# Side-Chain Swaps in a Nanobody Against Streptococcal FabZ

The target is a 3-hydroxyacyl-ACP dehydratase of the FabZ family, from Streptococcus.

Target sequence: MDKISMIDNIIYLDTHRIITERRLTMSEDVFGDHFPLFPVLPGVLLLEMISQSLTLFLASFQFPNFFELNFEKVKFQNYARPGDCLKAEIVLKKETIKEYTFSADIKTDTKSIAKIKKIKIIKKGY

Starting nanobody, numbered sequentially rather than by an antibody scheme: QVQLQESGGGLVQPGGSLRLSCAASGTTLSGHLTGWYRQAPGKERELVASIGRGDRTAYAESVEGRFTISRDNVKNTLYLQMNSLKPEDTAMYYCRDFNTNSWGQGTQVTVSS

Computed backbone of the complex, before any changes:
Amino acid sequence: MDKISMIDNIIYLDTHRIITERRLTMSEDVFGDHFPLFPVLPGVLLLEMISQSLTLFLASFQFPNFFELNFEKVKFQNYARPGDCLKAEIVLKKETIKEYTFSADIKTDTKSIAKIKKIKIIKKGY
Amino acid sequence: QVQLQESGGGLVQPGGSLRLSCAASGTTLSGHLTGWYRQAPGKERELVASIGRGDRTAYAESVEGRFTISRDNVKNTLYLQMNSLKPEDTAMYYCRDFNTNSWGQGTQVTVSS
């Protein structure tokens, strides 16, 4: 399966958080089979946006390779549709020797799309 | 082997301008997420400007309206045009290609009266 990029640009990045963006257009393959008369972005691709953003964050500060990504307390609040510009904000909440804990929020200028209260990443090779 | 080489830094008076260049080899920057960082003495490294897919750009609030990021896909070079420079812009400036997780070695910008 070809990997779909969910990141158009990085808007903000420091040692505690990353904000990425993705503009959705009507011609996106991601809308193909999902509700053809009312296109919405599948929730799994919202989680993919978060995963790709976390990868960029961890690589930016020489974080070690990680092995496992667990999403907890995922809440989908509104549909993401063609024409939306998604911003994913991911915030580092806790770091231990063996794992990181993050929270994430995906929104547009006008609506909240998804919130994840806890994302755990297990450090690989520690 | 991916290499990024910055140039164009130097000493400039407040209100002046500089254009930084980042020449890439071993990768093609077209379509990549790329950006410029800076690090002033005693401060954390910060993302100053980024350019991504479809040439979408973003800027730190402290430089918006004064700095312009661009890239020349023929020359495989990333640029940062810095106008209206302030003493607070004094820092080591680094380019980065996020797709290859590659950094340049930096070019010094010093703004002093």

Every structure and binding outcome here was computed, and none was measured by experiment.

## Leucine 33 to serine

The first candidate changed binder leucine 33 to serine. This CDR1 leucine rested against Asn9 and Ile10 in a strand of the target. With the swap in place, the binder was predicted to fall far short of the starting design, which remained the running best.

No reliable pose emerged. A small, polar serine probably could not replace the nonpolar surface that leucine had supplied.

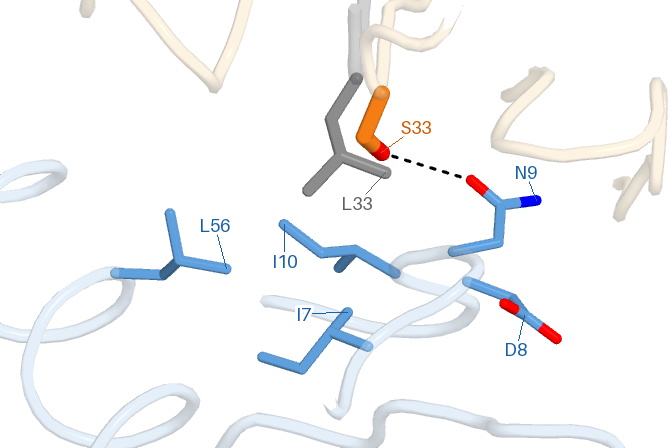
Leucine 33 to serine near target Asp8, Asn9 and Ile10, with the old side chain gray, the new one orange and target residues blue. In every panel, a dashed line is a polar contact in that particular model; the text goes by what most predictions agree on, which may be fewer bonds.

## Isoleucine 51 to tryptophan

Binder Ile51, in CDR2, only grazed target Asn9. Predicted binding after swapping it for tryptophan was worse than that of the running best, and the swap was dropped.

The candidate could not be placed with confidence. So little contact was at stake that the cause may have been indirect, with the bulky ring disturbing CDR2.

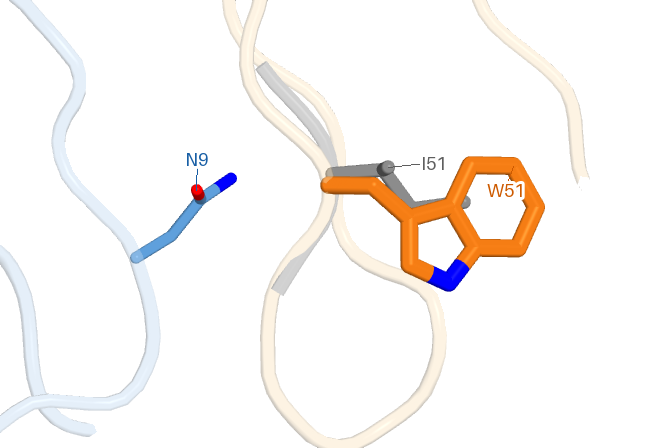
Isoleucine 51 to tryptophan beside target Asn9.

## Phenylalanine 98 to methionine

In CDR3, binder Phe98 lay against target Ile10 and the helix residue Leu56. The model estimated that swapping it for methionine left binding about the same, so the running best stood.

Methionine kept both contacts, although binder Arg96 lost a hydrogen bond to the backbone of target Ala59. This nonpolar patch apparently did not need an aromatic ring.

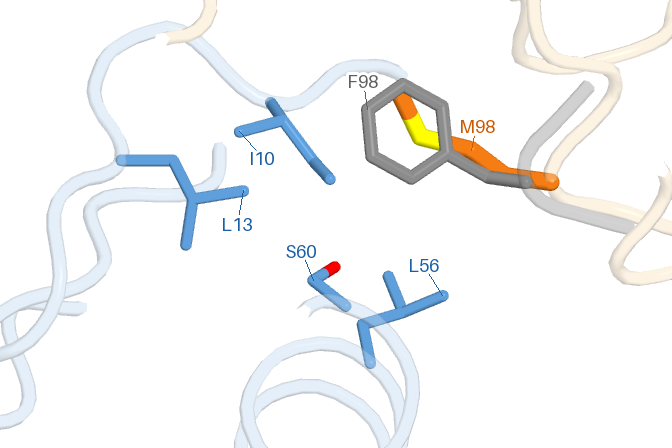
Phenylalanine 98 to methionine near target Ile10 and Leu56.

## Phenylalanine 98 to valine

The same phenylalanine, touching target Ile10 and Leu56, was next changed to valine. For predicted binding, the swap was beneficial, and this candidate became the running best.

Valine touched only Leu56, and the bond from binder Arg96 to target Ala59 was again lost. However, the binder's framework gained packing, with Glu44 against target Thr15 and Leu47 against target Ile11. The shorter side chain may have let the framework settle closer.

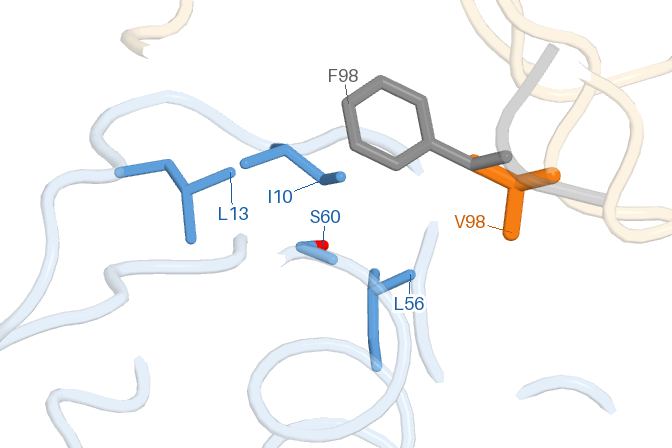
Phenylalanine 98 to valine near target Ile10 and Leu56.

## Serine 50 to tyrosine

Binder Ser50, in CDR2, hydrogen-bonded to target Asn9 and the backbone of Ile10. Swapping it for tyrosine was computed to be highly unfavorable for binding, and serine was kept.

No convincing complex formed in the model. Tyrosine also has a hydroxyl group, but carries it beyond a ring, probably too far out to make the same bonds.

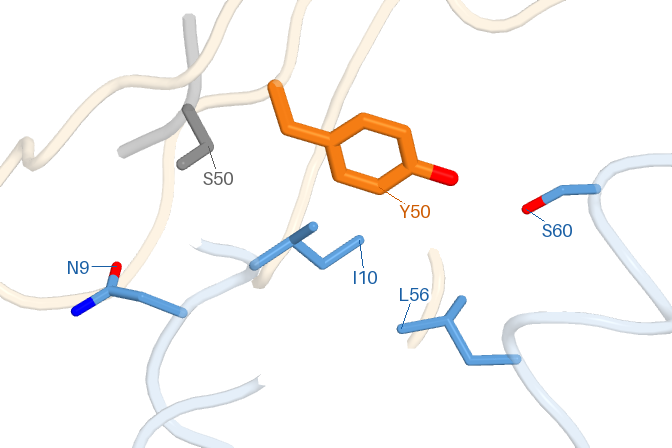
Serine 50 to tyrosine near target Asn9 and Ile10.

## Arginine 56 to glycine

Binder Arg56, in CDR2, bonded through its backbone to target Asn9, while its positive charge lay near target Arg23. Swapping it for glycine greatly worsened predicted binding, so arginine stayed.

The backbone bond survived and the like-charge pairing disappeared, but binder Leu47 lost its contact with target Ile11. These changes hardly explain so large a drop. Glycine may have made the loop too flexible.

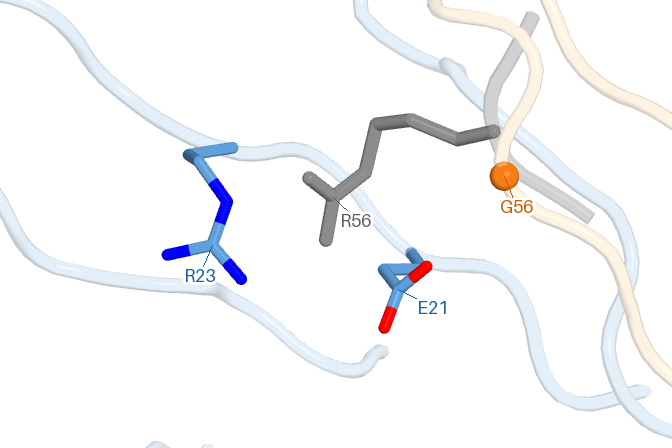
Arginine 56 to glycine near target Glu21 and Arg23.

## Isoleucine 51 to valine and glycine 54 to arginine

This candidate carried two CDR2 swaps. Binder Ile51, which brushed target Asn9, became valine, and Gly54, which had no lasting target contact, became arginine. With both in place, the binder was predicted to outbind the running best, and both were carried forward.

Val51 still only brushed Asn9. Arg54 packed against target Asp8, formed salt bridges with Asp8 and Glu28, and hydrogen-bonded to the backbone of Arg23, though it came near the like charge of Arg22. Binder Gly52 gained a backbone bond to Asn9, while Leu33 lost contact with that residue. The salt bridges offer a plausible explanation, but neither swap was tested alone.

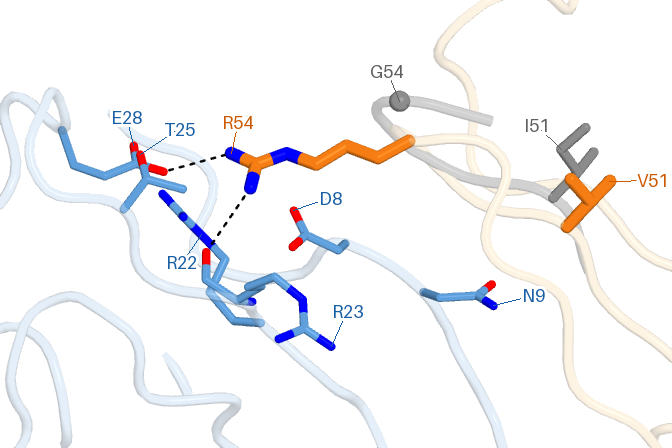
Isoleucine 51 to valine and glycine 54 to arginine near target Asp8, Asn9, Arg23 and Glu28.

## Serine 50 to valine and arginine 96 to tyrosine

Binder Ser50, bonded to target Asn9 and Ile10, became valine. In CDR3, Arg96, which packed against and hydrogen-bonded to Ser60 in the target helix, became tyrosine. Modelled binding after these swaps was far worse than that of the running best, and neither was kept.

The pose was uncertain. Valine lacks a hydroxyl and tyrosine lacks arginine's flexibility, so either could have been responsible.

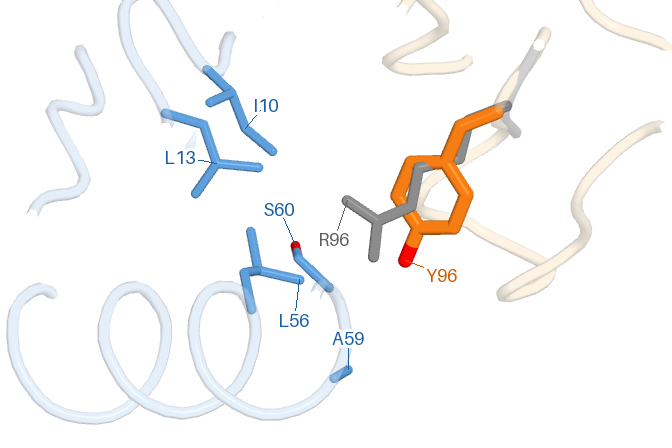
Arginine 96 to tyrosine near target Ala59 and Ser60, with the candidate laid onto the earlier design's pose.

## Arginine 96 to histidine

Binder Arg96, with its hydrogen bond and packing at target Ser60, was changed to histidine. The model estimated that this sharply diminished binding, and the running best was retained.

Histidine still touched Ser60 but made no hydrogen bond to it. Contact alone seemed insufficient, and arginine's reach or positive charge probably mattered.

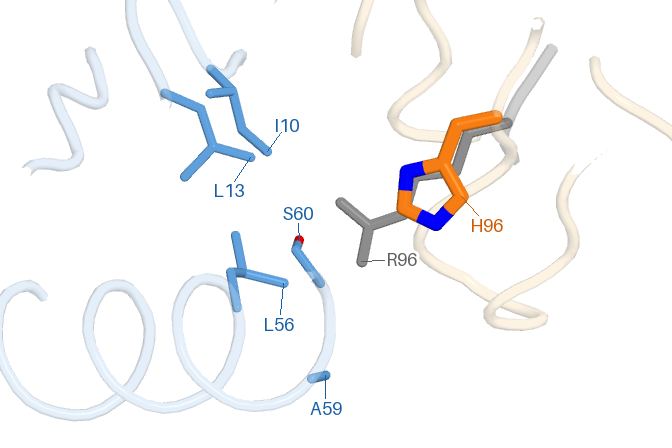
Arginine 96 to histidine near target Ala59 and Ser60.

## Glycine 52 to aspartate and arginine 96 to isoleucine

Binder Gly52, whose CDR2 backbone bonded to target Asn9, became aspartate, while Arg96, the partner of target Ser60, became isoleucine. For predicted binding, the pair was strongly detrimental, and it was set aside.

The model found no dependable pose. Aspartate may have crowded the target strand, and isoleucine's side chain cannot hydrogen-bond, but this candidate could not separate those effects.

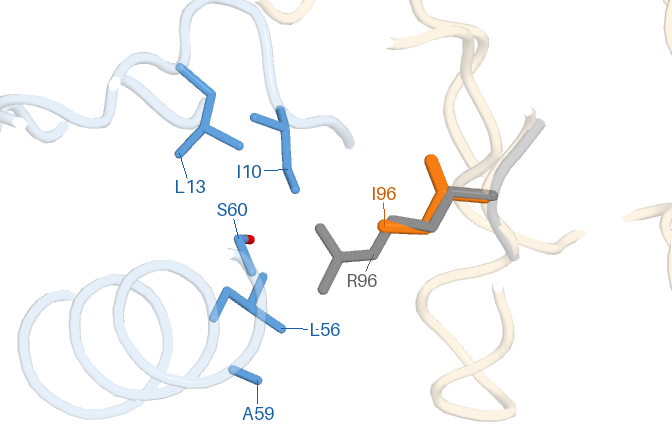
Arginine 96 to isoleucine near target Leu56 and Ser60, with the candidate overlaid on the earlier design's pose.

## Arginine 96 to isoleucine

Here the swap of binder Arg96, bonded to target Ser60, to isoleucine was made alone. It was computed to be highly unfavorable for binding, so arginine remained.

Again there was no reliable pose. This swap was enough to produce a large drop, leaving the effect of Asp52 unknown. As with histidine, the loss of a long, charged hydrogen-bond donor was the likely cause.

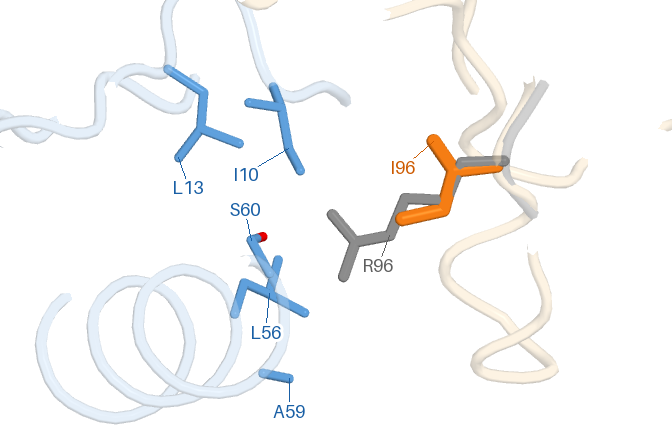
Arginine 96 to isoleucine near target Ala59 and Ser60, shown on the earlier design's pose.

## Alanine 58 to valine

Binder Ala58, in CDR2, sat against target Ile11. Swapping it for valine worsened predicted binding, and the running best was unchanged.

Valine touched both Asn9 and Ile11. Binder Leu33 gained packing with target Asn9 and Ile10, and Arg53 bonded to the backbone of target Ile7. In exchange, binder Leu47 lost contact with target Tyr12, Gly52 lost its bond to Asn9, and Arg53 stopped packing against Asp8. The extra bulk may have nudged the binder into a poorer fit despite the new contacts.

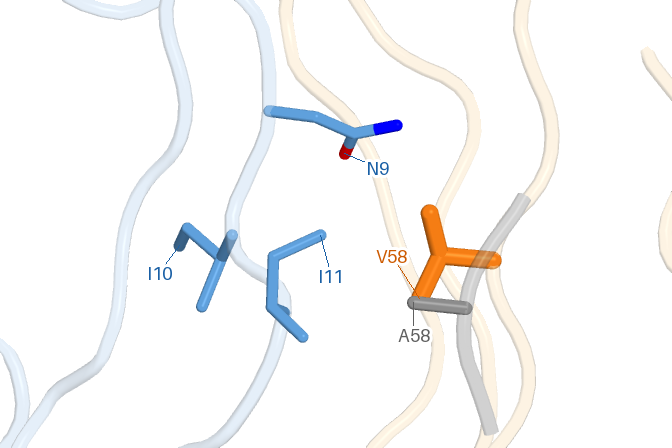
Alanine 58 to valine near target Asn9, Ile10 and Ile11.

## Serine 50 to methionine

Binder Ser50, the hydrogen-bond partner of target Asn9 and Ile10, was changed to methionine. With this swap, the binder was expected to underperform the running best by a wide margin, and serine stayed.

No trustworthy pose resulted. Methionine is flexible, but it was probably too long and nonpolar to take over serine's role.

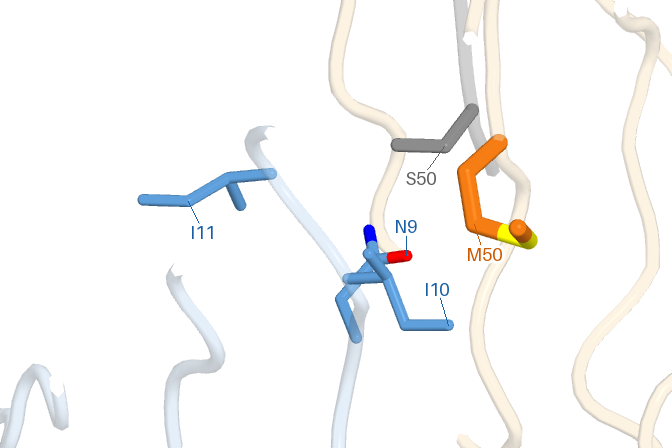
Serine 50 to methionine near target Asn9, Ile10 and Ile11.

## Leucine 33 to proline and serine 50 to aspartate

Binder Leu33, by now resting against target Asp8, became proline, and Ser50, bonded to target Asn9 and Ile10, became aspartate. Predicted binding after the two swaps was far worse than that of the running best, and both were discarded.

The binder had no well-defined placement. Proline could have distorted CDR1, or aspartate could have buried a charge against the target strand.

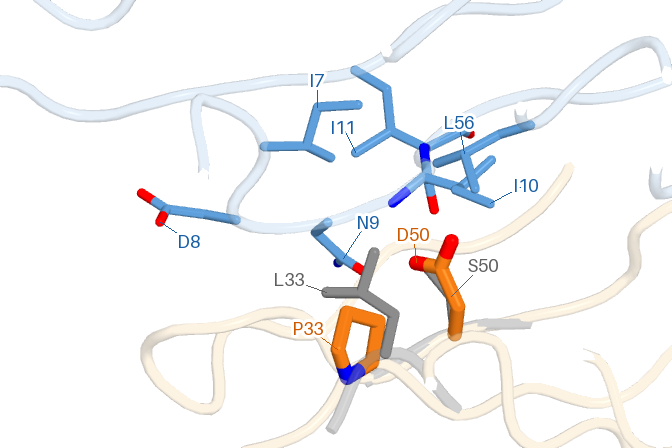
Leucine 33 to proline and serine 50 to aspartate near target Asp8, Asn9 and Ile10, laid onto the earlier design's pose.

## Serine 50 to glutamate

This candidate replaced binder Ser50, bonded to target Asn9 and the Ile10 backbone, with glutamate. The model estimated that the swap greatly diminished binding, so it was not kept.

The pose was again unresolved. Since aromatic, nonpolar and acidic replacements had each fared badly alone, the site seemed to need something small and able to hydrogen-bond.

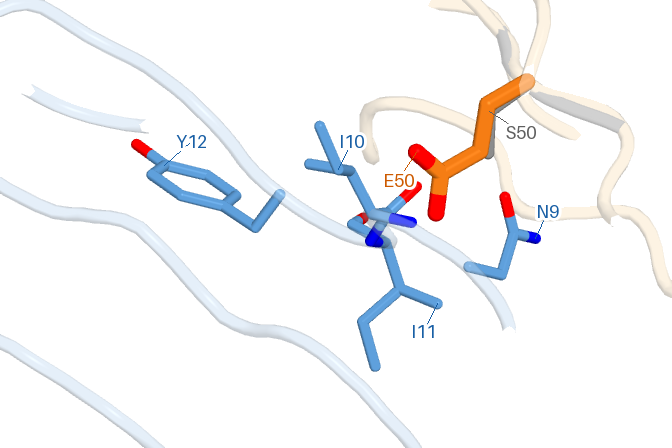
Serine 50 to glutamate near target Asn9 and Ile10, overlaid on the earlier design's pose.

## Serine 50 to aspartate and glycine 52 to lysine

Binder Ser50 became aspartate and Gly52 became lysine. Both had hydrogen-bonded to target Asn9, and the serine also to Ile10. For modelled binding, the combination was strongly detrimental, and the running best stood.

No credible pose appeared. Two charged side chains may have crowded a close approach to the strand, although their separate effects remained unknown.

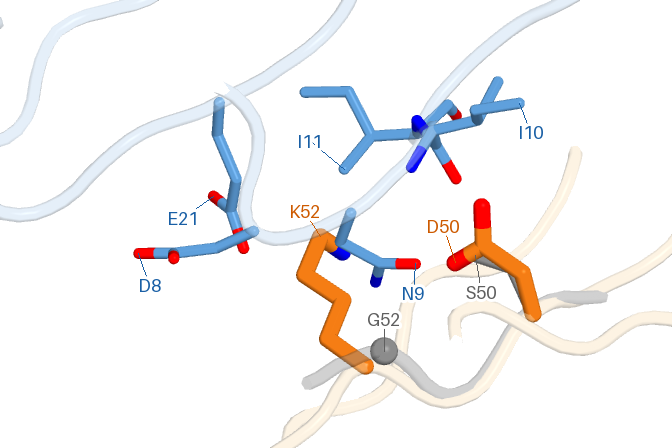
Serine 50 to aspartate and glycine 52 to lysine near target Asn9 and Ile10, shown on the earlier design's pose.

## Leucine 33 to isoleucine

Binder Leu33, lying against target Asp8, was changed to isoleucine. The swap was predicted to be favorable for binding, and the candidate became the running best.

Isoleucine packed against Asp8, Asn9 and the target loop residues Ile4 and Ile7, although binder Gly52 lost its backbone bond to Asn9. Unlike serine, isoleucine preserved the nonpolar bulk, and its branching closer to the backbone apparently fitted this surface better than leucine's.

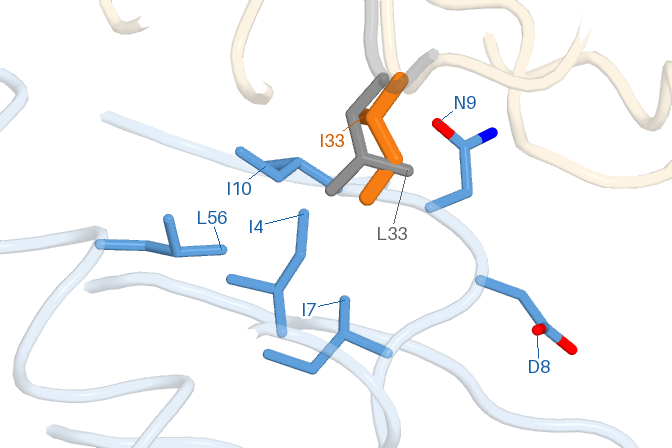
Leucine 33 to isoleucine near target Ile4, Ile7, Asp8 and Asn9.

## The resulting design

The best design overall combined four swaps: leucine 33 to isoleucine, isoleucine 51 to valine, glycine 54 to arginine and phenylalanine 98 to valine. Its predicted binding was far better than that of the starting design, and its interface was modelled with confidence.

Final sequence: QVQLQESGGGLVQPGGSLRLSCAASGTTLSGHITGWYRQAPGKERELVASVGRRDRTAYAESVEGRFTISRDNVKNTLYLQMNSLKPEDTAMYYCRDVNTNSWGQGTQVTVSS

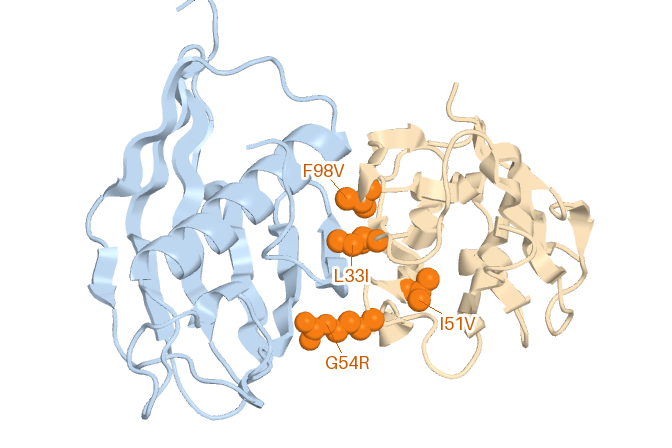
The whole final complex, with the target pale blue, the binder pale orange and the side chains that differ from the start as orange spheres.

## What this target wants from a binder

The predictions favor a close fit along the target strand from Asp8 to Leu13. On the binder, Ser50 supplied a small hydroxyl for Asn9 and Ile10, Ala58 a small side chain against Ile11, and the backbones of Arg53 and Arg56 further hydrogen bonds. Framework residues Tyr37, Glu44 and Leu47 extended the contact as far as target Thr15, though they were never varied.

Around that strand, the predictions favor isoleucine at binder position 33, facing target Ile4 and Ile7, and a compact nonpolar residue at 98, facing Leu56. They favor keeping arginine at 56 and at 96, where it reached target Ser60. Arginine at 54 complemented target Asp8 and Glu28, but was tested only together with Val51.

They disfavor larger or charged residues at binder position 50, added bulk at 51 or 58, serine at 33, glycine at 56 and shorter side chains at 96. Gly52 is prudent to keep, although it was never changed alone.